Engineer: What is the target, and where does the binder sit on it? I have an 82-residue minibinder to start from.

Target sequence: MKFSPPLQQATLIKRYKRFLADVTLPDGSVTTIHCANTGAMTGCAEPGNTVWYSTSDNPKRKYPCSWELAETAQGHTICVNTVQANRLVAEAINRDTVTELSGYSSLRTEVKYGKENSRIDILLQAEGKPDCYIEVKSVTLLEEDRGYFPDAVTTRGQKHLRELIDMAQSGNRAILFFAILHSGIENVSVAHHIDPDYFSLIQEAEKAGVEILCYKAVLTQYDIYLERRINFNQ

Starting binder: GYEEFIDDALEALVGELETVDEVIQLELEMALQKAAKFLADGGDDESPEYNRRMDYIVELGDEAKDRYYDLKDEREEEEANQ

Co-folded model of the target and the binder:
């Protein structure tokens, strides 16, 4: 996914009310940018950090600028706009970067499935192959050299895991796909200390045949894309 | 009242959708009004109570997205059957 024009730099003053951030521009002026991340953003939103933002030309936008990347004091780059994760995964599959998901003839997004009115992030289909249901999760939490998901209790994520288990048990291929949106993460685990129910459901999902994939992003002011697989460890 | 807060939040939650279901938008606005009142009454936007209110609001935003795609699917199915 390329940024056109390239992302612009600012300095974070604070994230507030969950969906806004005040930043200082290079000319010293202060402005408010939109934060599409609805989560805790642990480790991503320290005052004084460099941020990178995109600008929309949509005249209906009250806040035309959107927060895309943060740079930490430790020198890590993070994509904080986790809405991008589904697009990044779909692009990586279409480019055959994700070799585990090659050989499908169609890719659809936001497809209704299951018994509880859920929508799968990505559905892959090909004649003669089981349908492949993919749920995408972003990973931006780094603690003690390890990436963790989730960064808060996630009852919606627990629901998605139960539905993936049902799909696997019904003879479909089911994927939990972790998009690693943090340059410092080389290993991913489930955050048992944050969401023990999610931890338990992951173990059930693996037993039921749900596959777990972790792909790490390259993150720059010009382009973001998933590059390579990294390890998932329980 | 709290129009600026509500408009800012709606842009963040559902601003990418071309349309929002009228019933869900009303539910979002009501929940946002309660969150805005919590802040106006001296509540802290980093508190567990504010985060709990915002988690519910995020769920409504997700329902609005699901509803948007349901309606889009129904229209596409009707067109394919013609």
């Amino acid at each position: 996914m390329k940024f056109s024009p390239p992302l612009q730099q600012a300095t974070l003053i604070k994230r507030y009310k969950r969906f806004l951030a005040d930043v200082t521009l290079p000319d010293g002026s202060v402005t408010t940018i939109h934060c599409a991340n609805t989560g805790a953003m642990t480790g991503c939103a320290e005052p004084g950090n460099t941020v990178w933002y995109s600008t929309s030309d949509n005249p209906k936008r009250k806040y035309p600028c959107s927060w895309e990347l943060a740079e930490t004091a430790q020198g890590h780059t993070i994509c904080v706009n986790t809405v991008q994760a589904n697009r990044l995964v779909a692009e990586a599959i279409n480019r055959d970067t994700v070799t585990e998901l090659s050989g499908y003839s169609s890719l659809r997004t936001e497809v209704k499935y299951g018994k509880e009115n859920s929508r799968i992030d990505i559905l892959l289909q090909a004649e003669g192959k089981p349908d492949c249901y993919i749920e995408v999760k972003s990973v931006t939490l780094l603690e003690e050299d390890r990436g963790y998901f989730p960064d808060a209790v996630t009852t919606r994520g627990q629901k998605h895991l139960r539905e993936l288990i049902d799909m696997a048990q019904s003879g479909n291929r089911a994927i939990l796909f972790f998009a690693i949106l943090h340059s410092g993460i080389e290993n991913v685990s489930v955050a048992h200390h944050i969401d023990p129910d999610y931890f338990s459901l992951i173990q059930e999902a693996e037993k039921a045949g749900v596959e777990i994939l972790c792909y790490k992003a390259v993150l720059t002011q010009y382009d973001i894309y998933l590059e390579r697989r990294i390890n998932f460890n329980q | 009242g709290y129009e600026e807060f509500i408009d800012d939040a709606l842009e963040a939650l559902v601003g990418e959708l071309e349309t929002v279901d009228e019933v869900i938008q009303l539910e979002l606005e009501m929940a946002l009004q309660k969150a805005a009142k919590f802040l106006a009454d001296g509540g802290d936007d980093e508190s567990p109570e504010y985060n709990r209110r915002m988690d519910y609001i995020v769920e409504l935003g997700d329902e609005a997205k699901d509803r948007y795609y349901d309606l889009k699917d129904e229209r596409e199915e009707e067109e394919a059957n013609q």

Analyst: The target is a sugar fermentation stimulation protein homolog. Its site is rich in positive charge: K17 and R18 precede the aromatic F19, a loop carries R61, K62 and Y63, and R119 and R156 add further arginines. The acidic, three-helix binder starts with helix 1 against F19 and that loop, and helix 3 running from R18 to R119. All the structures and binding effects we discuss are computed predictions, not measurements.

Engineer: Relative to the starting design, is E4K/F5R/V58L a tighter or a looser binder?

Analyst: Far looser, by prediction. In the original helix 1, E4 pairs with target K62 and F5 rests against target K17 and F19, while V58 in helix 3 meets target T38. The mutant cannot be placed reliably on the target. Positive charges facing lysines are a plausible cause, but no change is tested alone. The starting design remains the incumbent, our best so far.

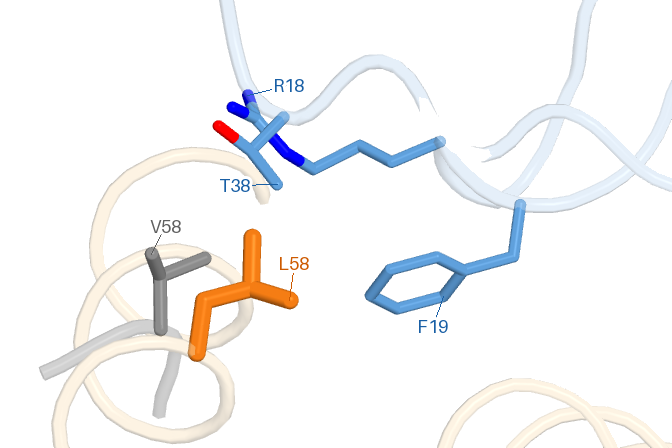
V58L beside target R18, F19 and T38, with the old side chain gray, the new one orange and target residues blue. Each close-up shows one of several predicted models, with close polar atoms joined by dashes; the discussion ignores those that don't recur across predictions.

Engineer: Does D62Y, in helix 3, favour or disfavour binding?

Analyst: It is predicted to favour binding. D62 lies against target R156 and forms a salt bridge with it; tyrosine keeps the packing without the charge pair. An aromatic ring can sit well against arginine's flat charged group, which may outweigh both that loss and the lapsed packing of binder D8 and E11 against target L20 and R61. This mutant becomes the incumbent.

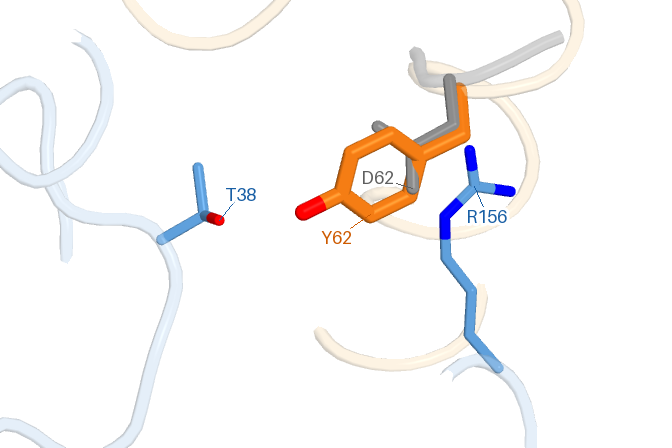
D62Y with target T38 and R156.

Engineer: If we swap in E11L, in helix 1, does the binder hold on any differently?

Analyst: Yes, its modelled hold weakens. Leucine still touches target H34, as the glutamate does, but cannot form the salt bridge to target R61. Binder D8 and Y50 also lose polar links, though binder K65 gains one to target E110. Charge appears useful here in this pose, and E11 stays.

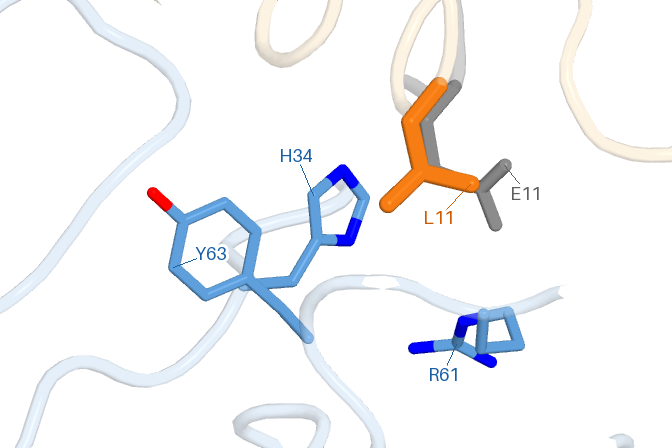
E11L with target H34, R61 and Y63.

Engineer: Is E11D/Y69L/D70A tighter or looser than the incumbent?

Analyst: Looser, as computed. The shorter D11 loses the bridge to target R61 and only grazes that loop. In helix 3, L69 still contacts target E110 and R119 but lacks the hydrogen bond from Y69's backbone to R119, and A70 gives up salt bridges to target K112 and R119. Any of these losses could contribute, and none of the changes is kept.

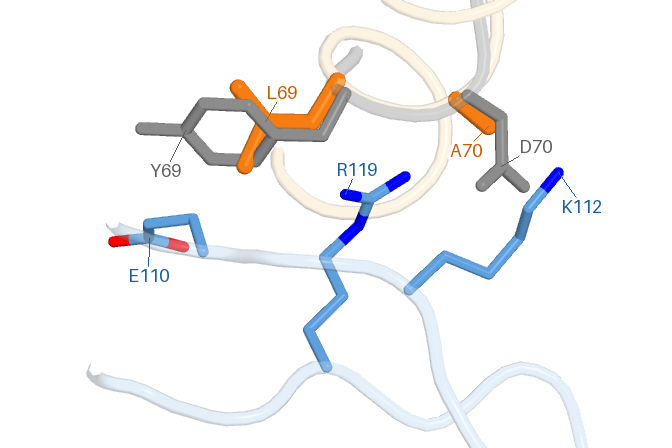
Y69L/D70A with target E110, K112 and R119.

Engineer: Would M54D, in helix 3, help or hinder binding?

Analyst: It is expected to hinder binding severely. M54 nestles against target R18 and F19, and with aspartate no dependable bound arrangement emerges. Despite the nearby arginine, the position probably needs a nonpolar side chain, since burying a charge against a phenyl ring is costly. M54 stays.

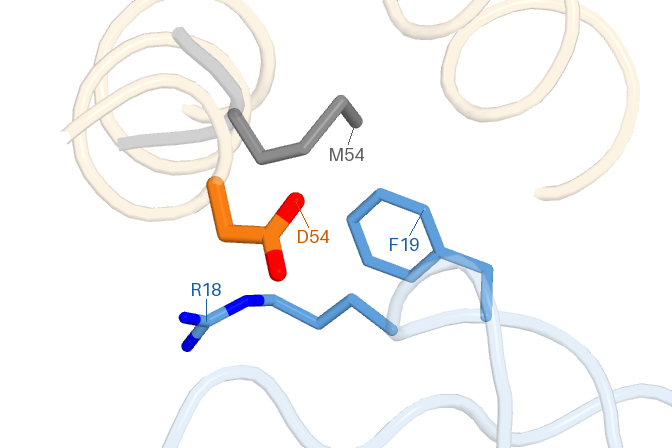
M54D with target R18 and F19.

Engineer: Does A9I/Y50F alter the binder's hold?

Analyst: Yes, the predicted hold is weaker. A9 in helix 1 touches target F19, whereas I9 makes no lasting contact. In helix 3, F50 still leans on target K17 but lacks the hydroxyl that bonds to its backbone. Either change could be responsible, and both are dropped.

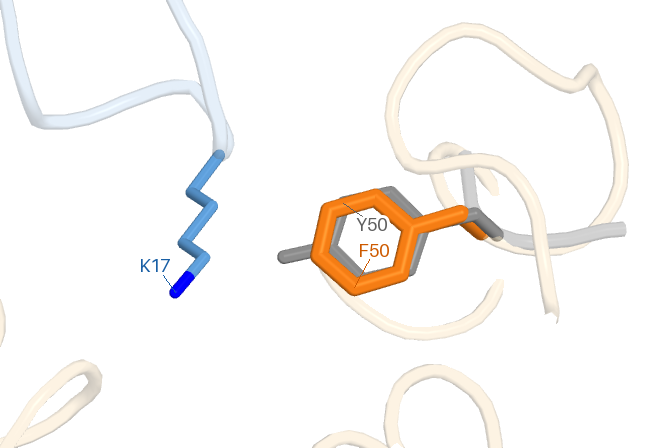
Y50F with target K17.

Engineer: Is E4Q/A9I, with both changes in helix 1, tighter or looser?

Analyst: Looser in the prediction. Q4 replaces the salt bridge to target K62 with a hydrogen bond and packing, and this time I9 keeps the contact with target F19. The cost might come from the lost charge or the added bulk. The incumbent still carries only D62Y.

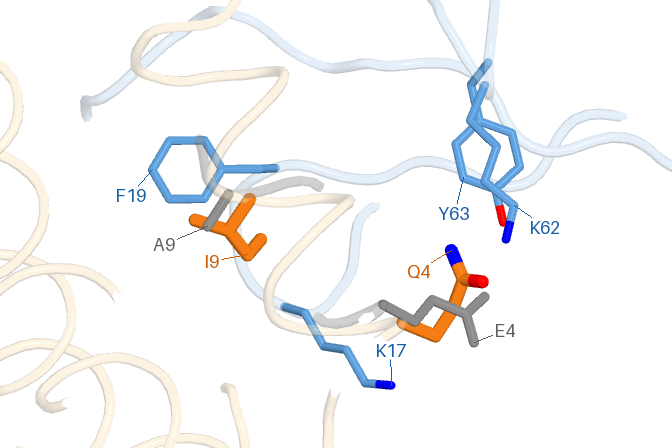
E4Q/A9I with target K17, F19, K62 and Y63.

Engineer: Does A31M/L39E, in helix 2, favour or disfavour binding?

Analyst: It favours binding, as modelled. A31 has no stable contact, but methionine reaches target F19 and T38. E39 turns leucine's packing against target K17 into a salt bridge. The binder also shifts: in helix 2, D21 and Q25 engage target R61 and L28 meets F19, while in helix 1, E4 and D8 lose their bridges to target K62 and A9 leaves F19. Helix 2 seems to take over from helix 1, though the credit cannot be divided between the changes. Both join D62Y in the new incumbent.

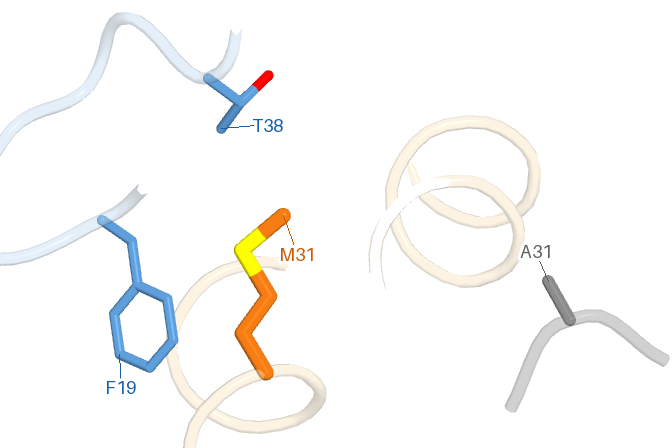
A31M with target F19 and T38, the old binder laid onto the new pose.

Engineer: With N51D in helix 3, does it hold on any differently?

Analyst: Not really; the predicted hold is about the same. Aspartate keeps the backbone hydrogen bond to target R18 and adds a salt bridge. That arginine already has a partner in binder D55, so another acid may add little. N51 stays.

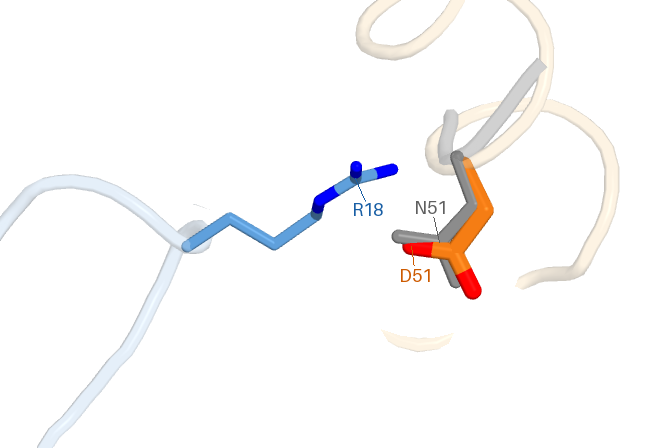
N51D with target R18.

Engineer: Is E16K, in helix 1, tighter or looser than the incumbent?

Analyst: Neither; computed affinity roughly matches. Neither side chain makes sustained contact with the target, which probably explains why the charge reversal is tolerated. It is not carried forward.

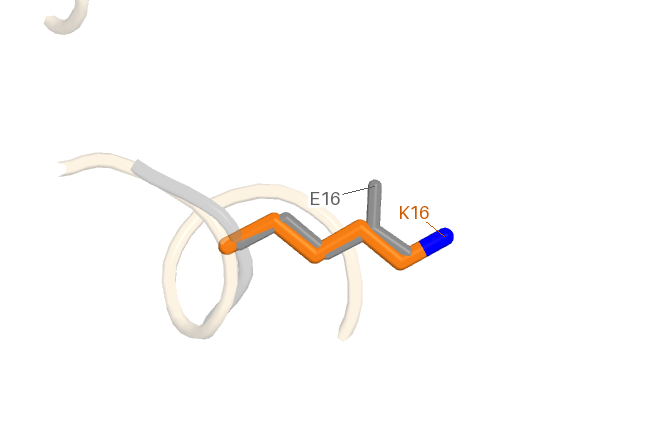
E16K, with no target residue close enough to be drawn.

Engineer: Does D7N/Y50F/M54I work for or against binding?

Analyst: Strongly against, by prediction. Position 7 in helix 1 is off the interface before and after. F50 loses the hydrogen bond to target K17 and now only brushes it, while I54 keeps methionine's contacts with target R18 and F19. The pose shifts, restoring some helix 1 contacts but separating binder D21 and Q25 from target R61, and L28 from target F19. That rearrangement may be the cost. The incumbent stands.

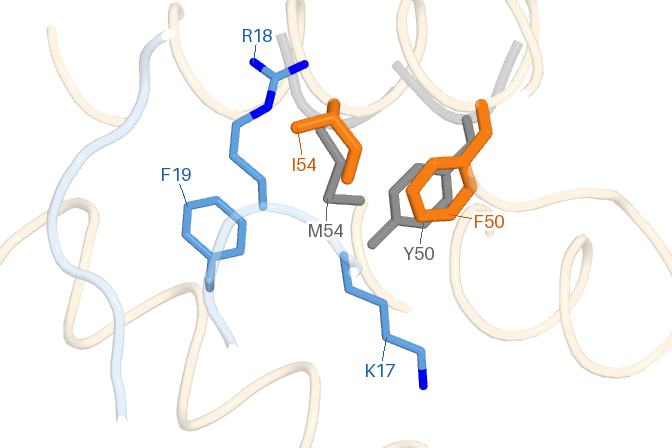
M54I/Y50F with target K17, R18 and F19.

Engineer: If we put G15N into helix 1, does the hold change?

Analyst: Yes, it is expected to weaken sharply. Neither residue steadily touches the target, so direct contacts don't explain it. Elsewhere, binder M31 loses target T38 and A35 loses target F19, while I24 gains target V83. Adding a side chain might disturb how the binder's helices fit together. G15 stays.

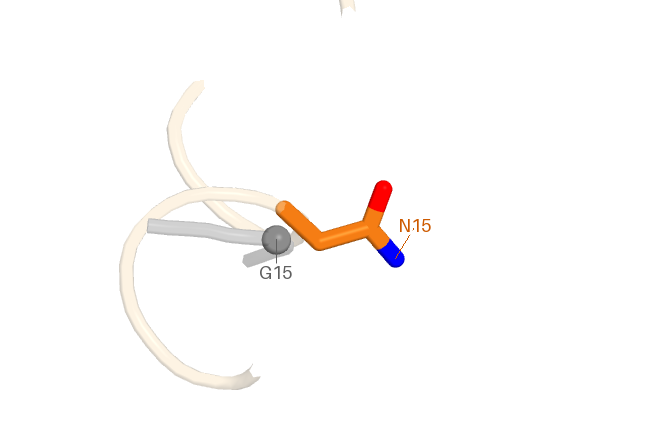
G15N, with no target residue near enough to be shown.

Engineer: Is D21E, in helix 2, a tighter or a looser binder?

Analyst: Much looser, as modelled. D21 forms a salt bridge with target R61, but glutamate finds no regular partner. Binder M31 also loses target T38, and M54 loses target F19. The charge is unchanged, so side-chain length appears to matter. D21 stays.

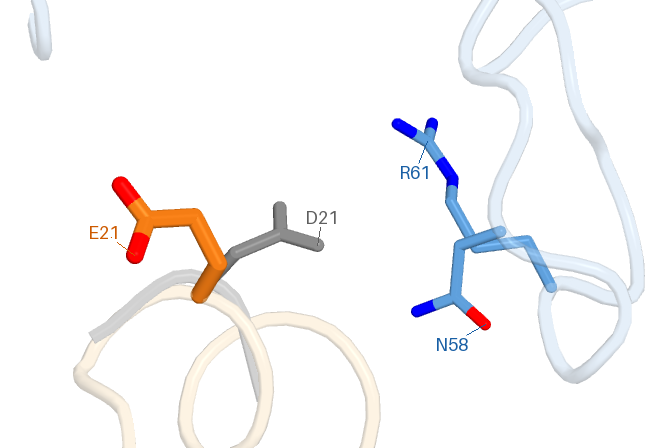
D21E with target N58 and R61.

Engineer: Does E4Q/Y50F/M54I favour or disfavour binding?

Analyst: It does neither in the prediction, so the incumbent stands. Position 4 is off the interface in this pose. F50 loses its hydrogen bond but stays against target K17, and I54 still covers target R18 and F19. Binder A35 and D45 gain interactions with K17, perhaps compensating. The same Y50F/M54I pair fares far worse alongside D7N, so its effect cannot be judged apart from the accompanying change.

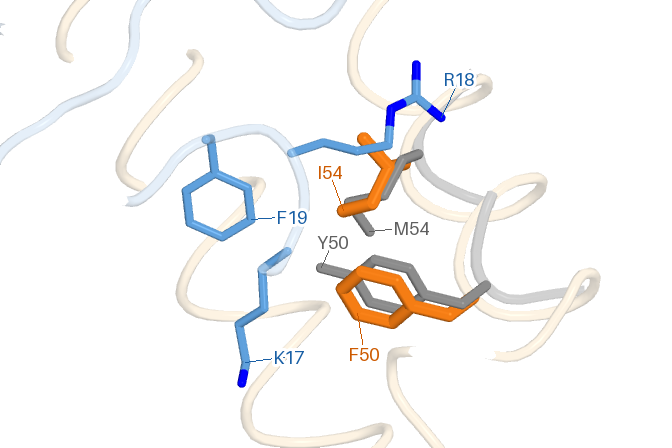
M54I/Y50F beside target K17, R18 and F19.

Engineer: If we swap in A9I/E18R/K34F, does the binder hold on any differently?

Analyst: Yes, it is predicted to hold on better. The positions lie in helix 1, the following loop and helix 2, and none has a persistent target contact before or after. Binder Y69 gains a backbone hydrogen bond to target R119, but the contacts don't really explain the result; an effect on the binder's own shape is possible. No single change can be credited, and A9I also appears in weaker mutants from before the pose shift. All three are kept.

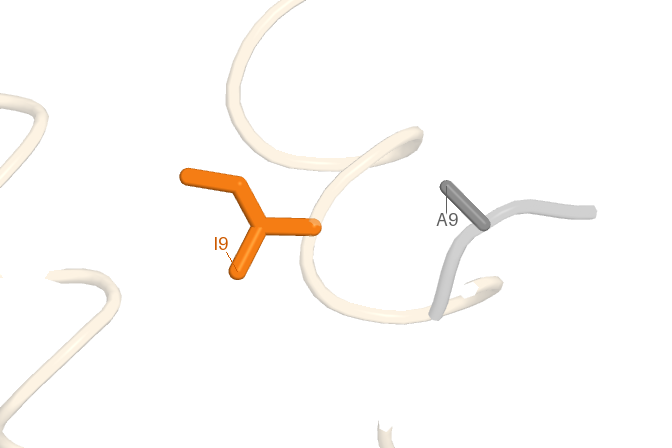
A9I, with the old binder laid onto the new pose and no target residue close enough to be drawn.

Engineer: Which design is best overall?

Analyst: The one carrying A9I/E18R/A31M/K34F/L39E/D62Y. It is predicted to bind far better than the start, and its interface is modelled with confidence.

Final binder: GYEEFIDDILEALVGELRTVDEVIQLELEMMLQFAAKFEADGGDDESPEYNRRMDYIVELGYEAKDRYYDLKDEREEEEANQ

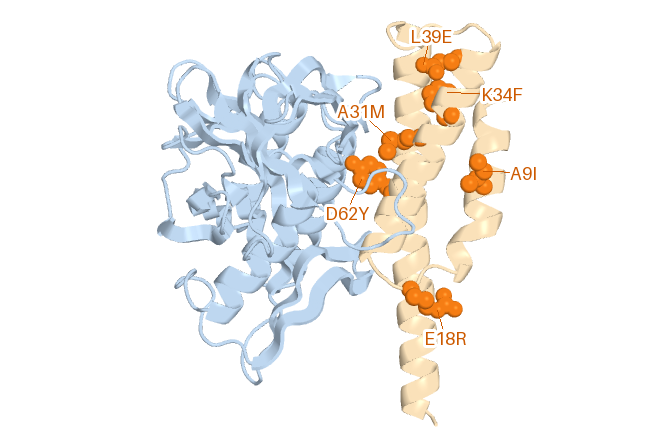
The whole final complex, with the target pale blue, the binder pale orange and side chains that differ from the start as orange spheres.

Engineer: So what does this target want from a binder?

Analyst: The predictions favour a nonpolar patch around target F19, supplied by L28, M31, L32 and A35 in helix 2 and M54 in helix 3. Around it they favour acids matched to the target's positive charges: binder D21 to R61, E29 to K62, E39 to K17, D55 to R18, D70 to K112 and R119, and D73 to R119. Binder tyrosines also contribute, with Y50 at target K17, Y69 at E110 and R119, and Y62 at R156, where the ring outperforms an acid. Many of these contacts are never tested individually.

The predictions argue against putting aspartate at binder position 54, lengthening D21 or replacing G15 with asparagine. Less certainly, since the changes come in groups, they discourage facing the target's lysines with positive charges or stripping away polar links to its R119. An extra salt bridge need not help, and positions that make no steady target contact can still change how the binder fares.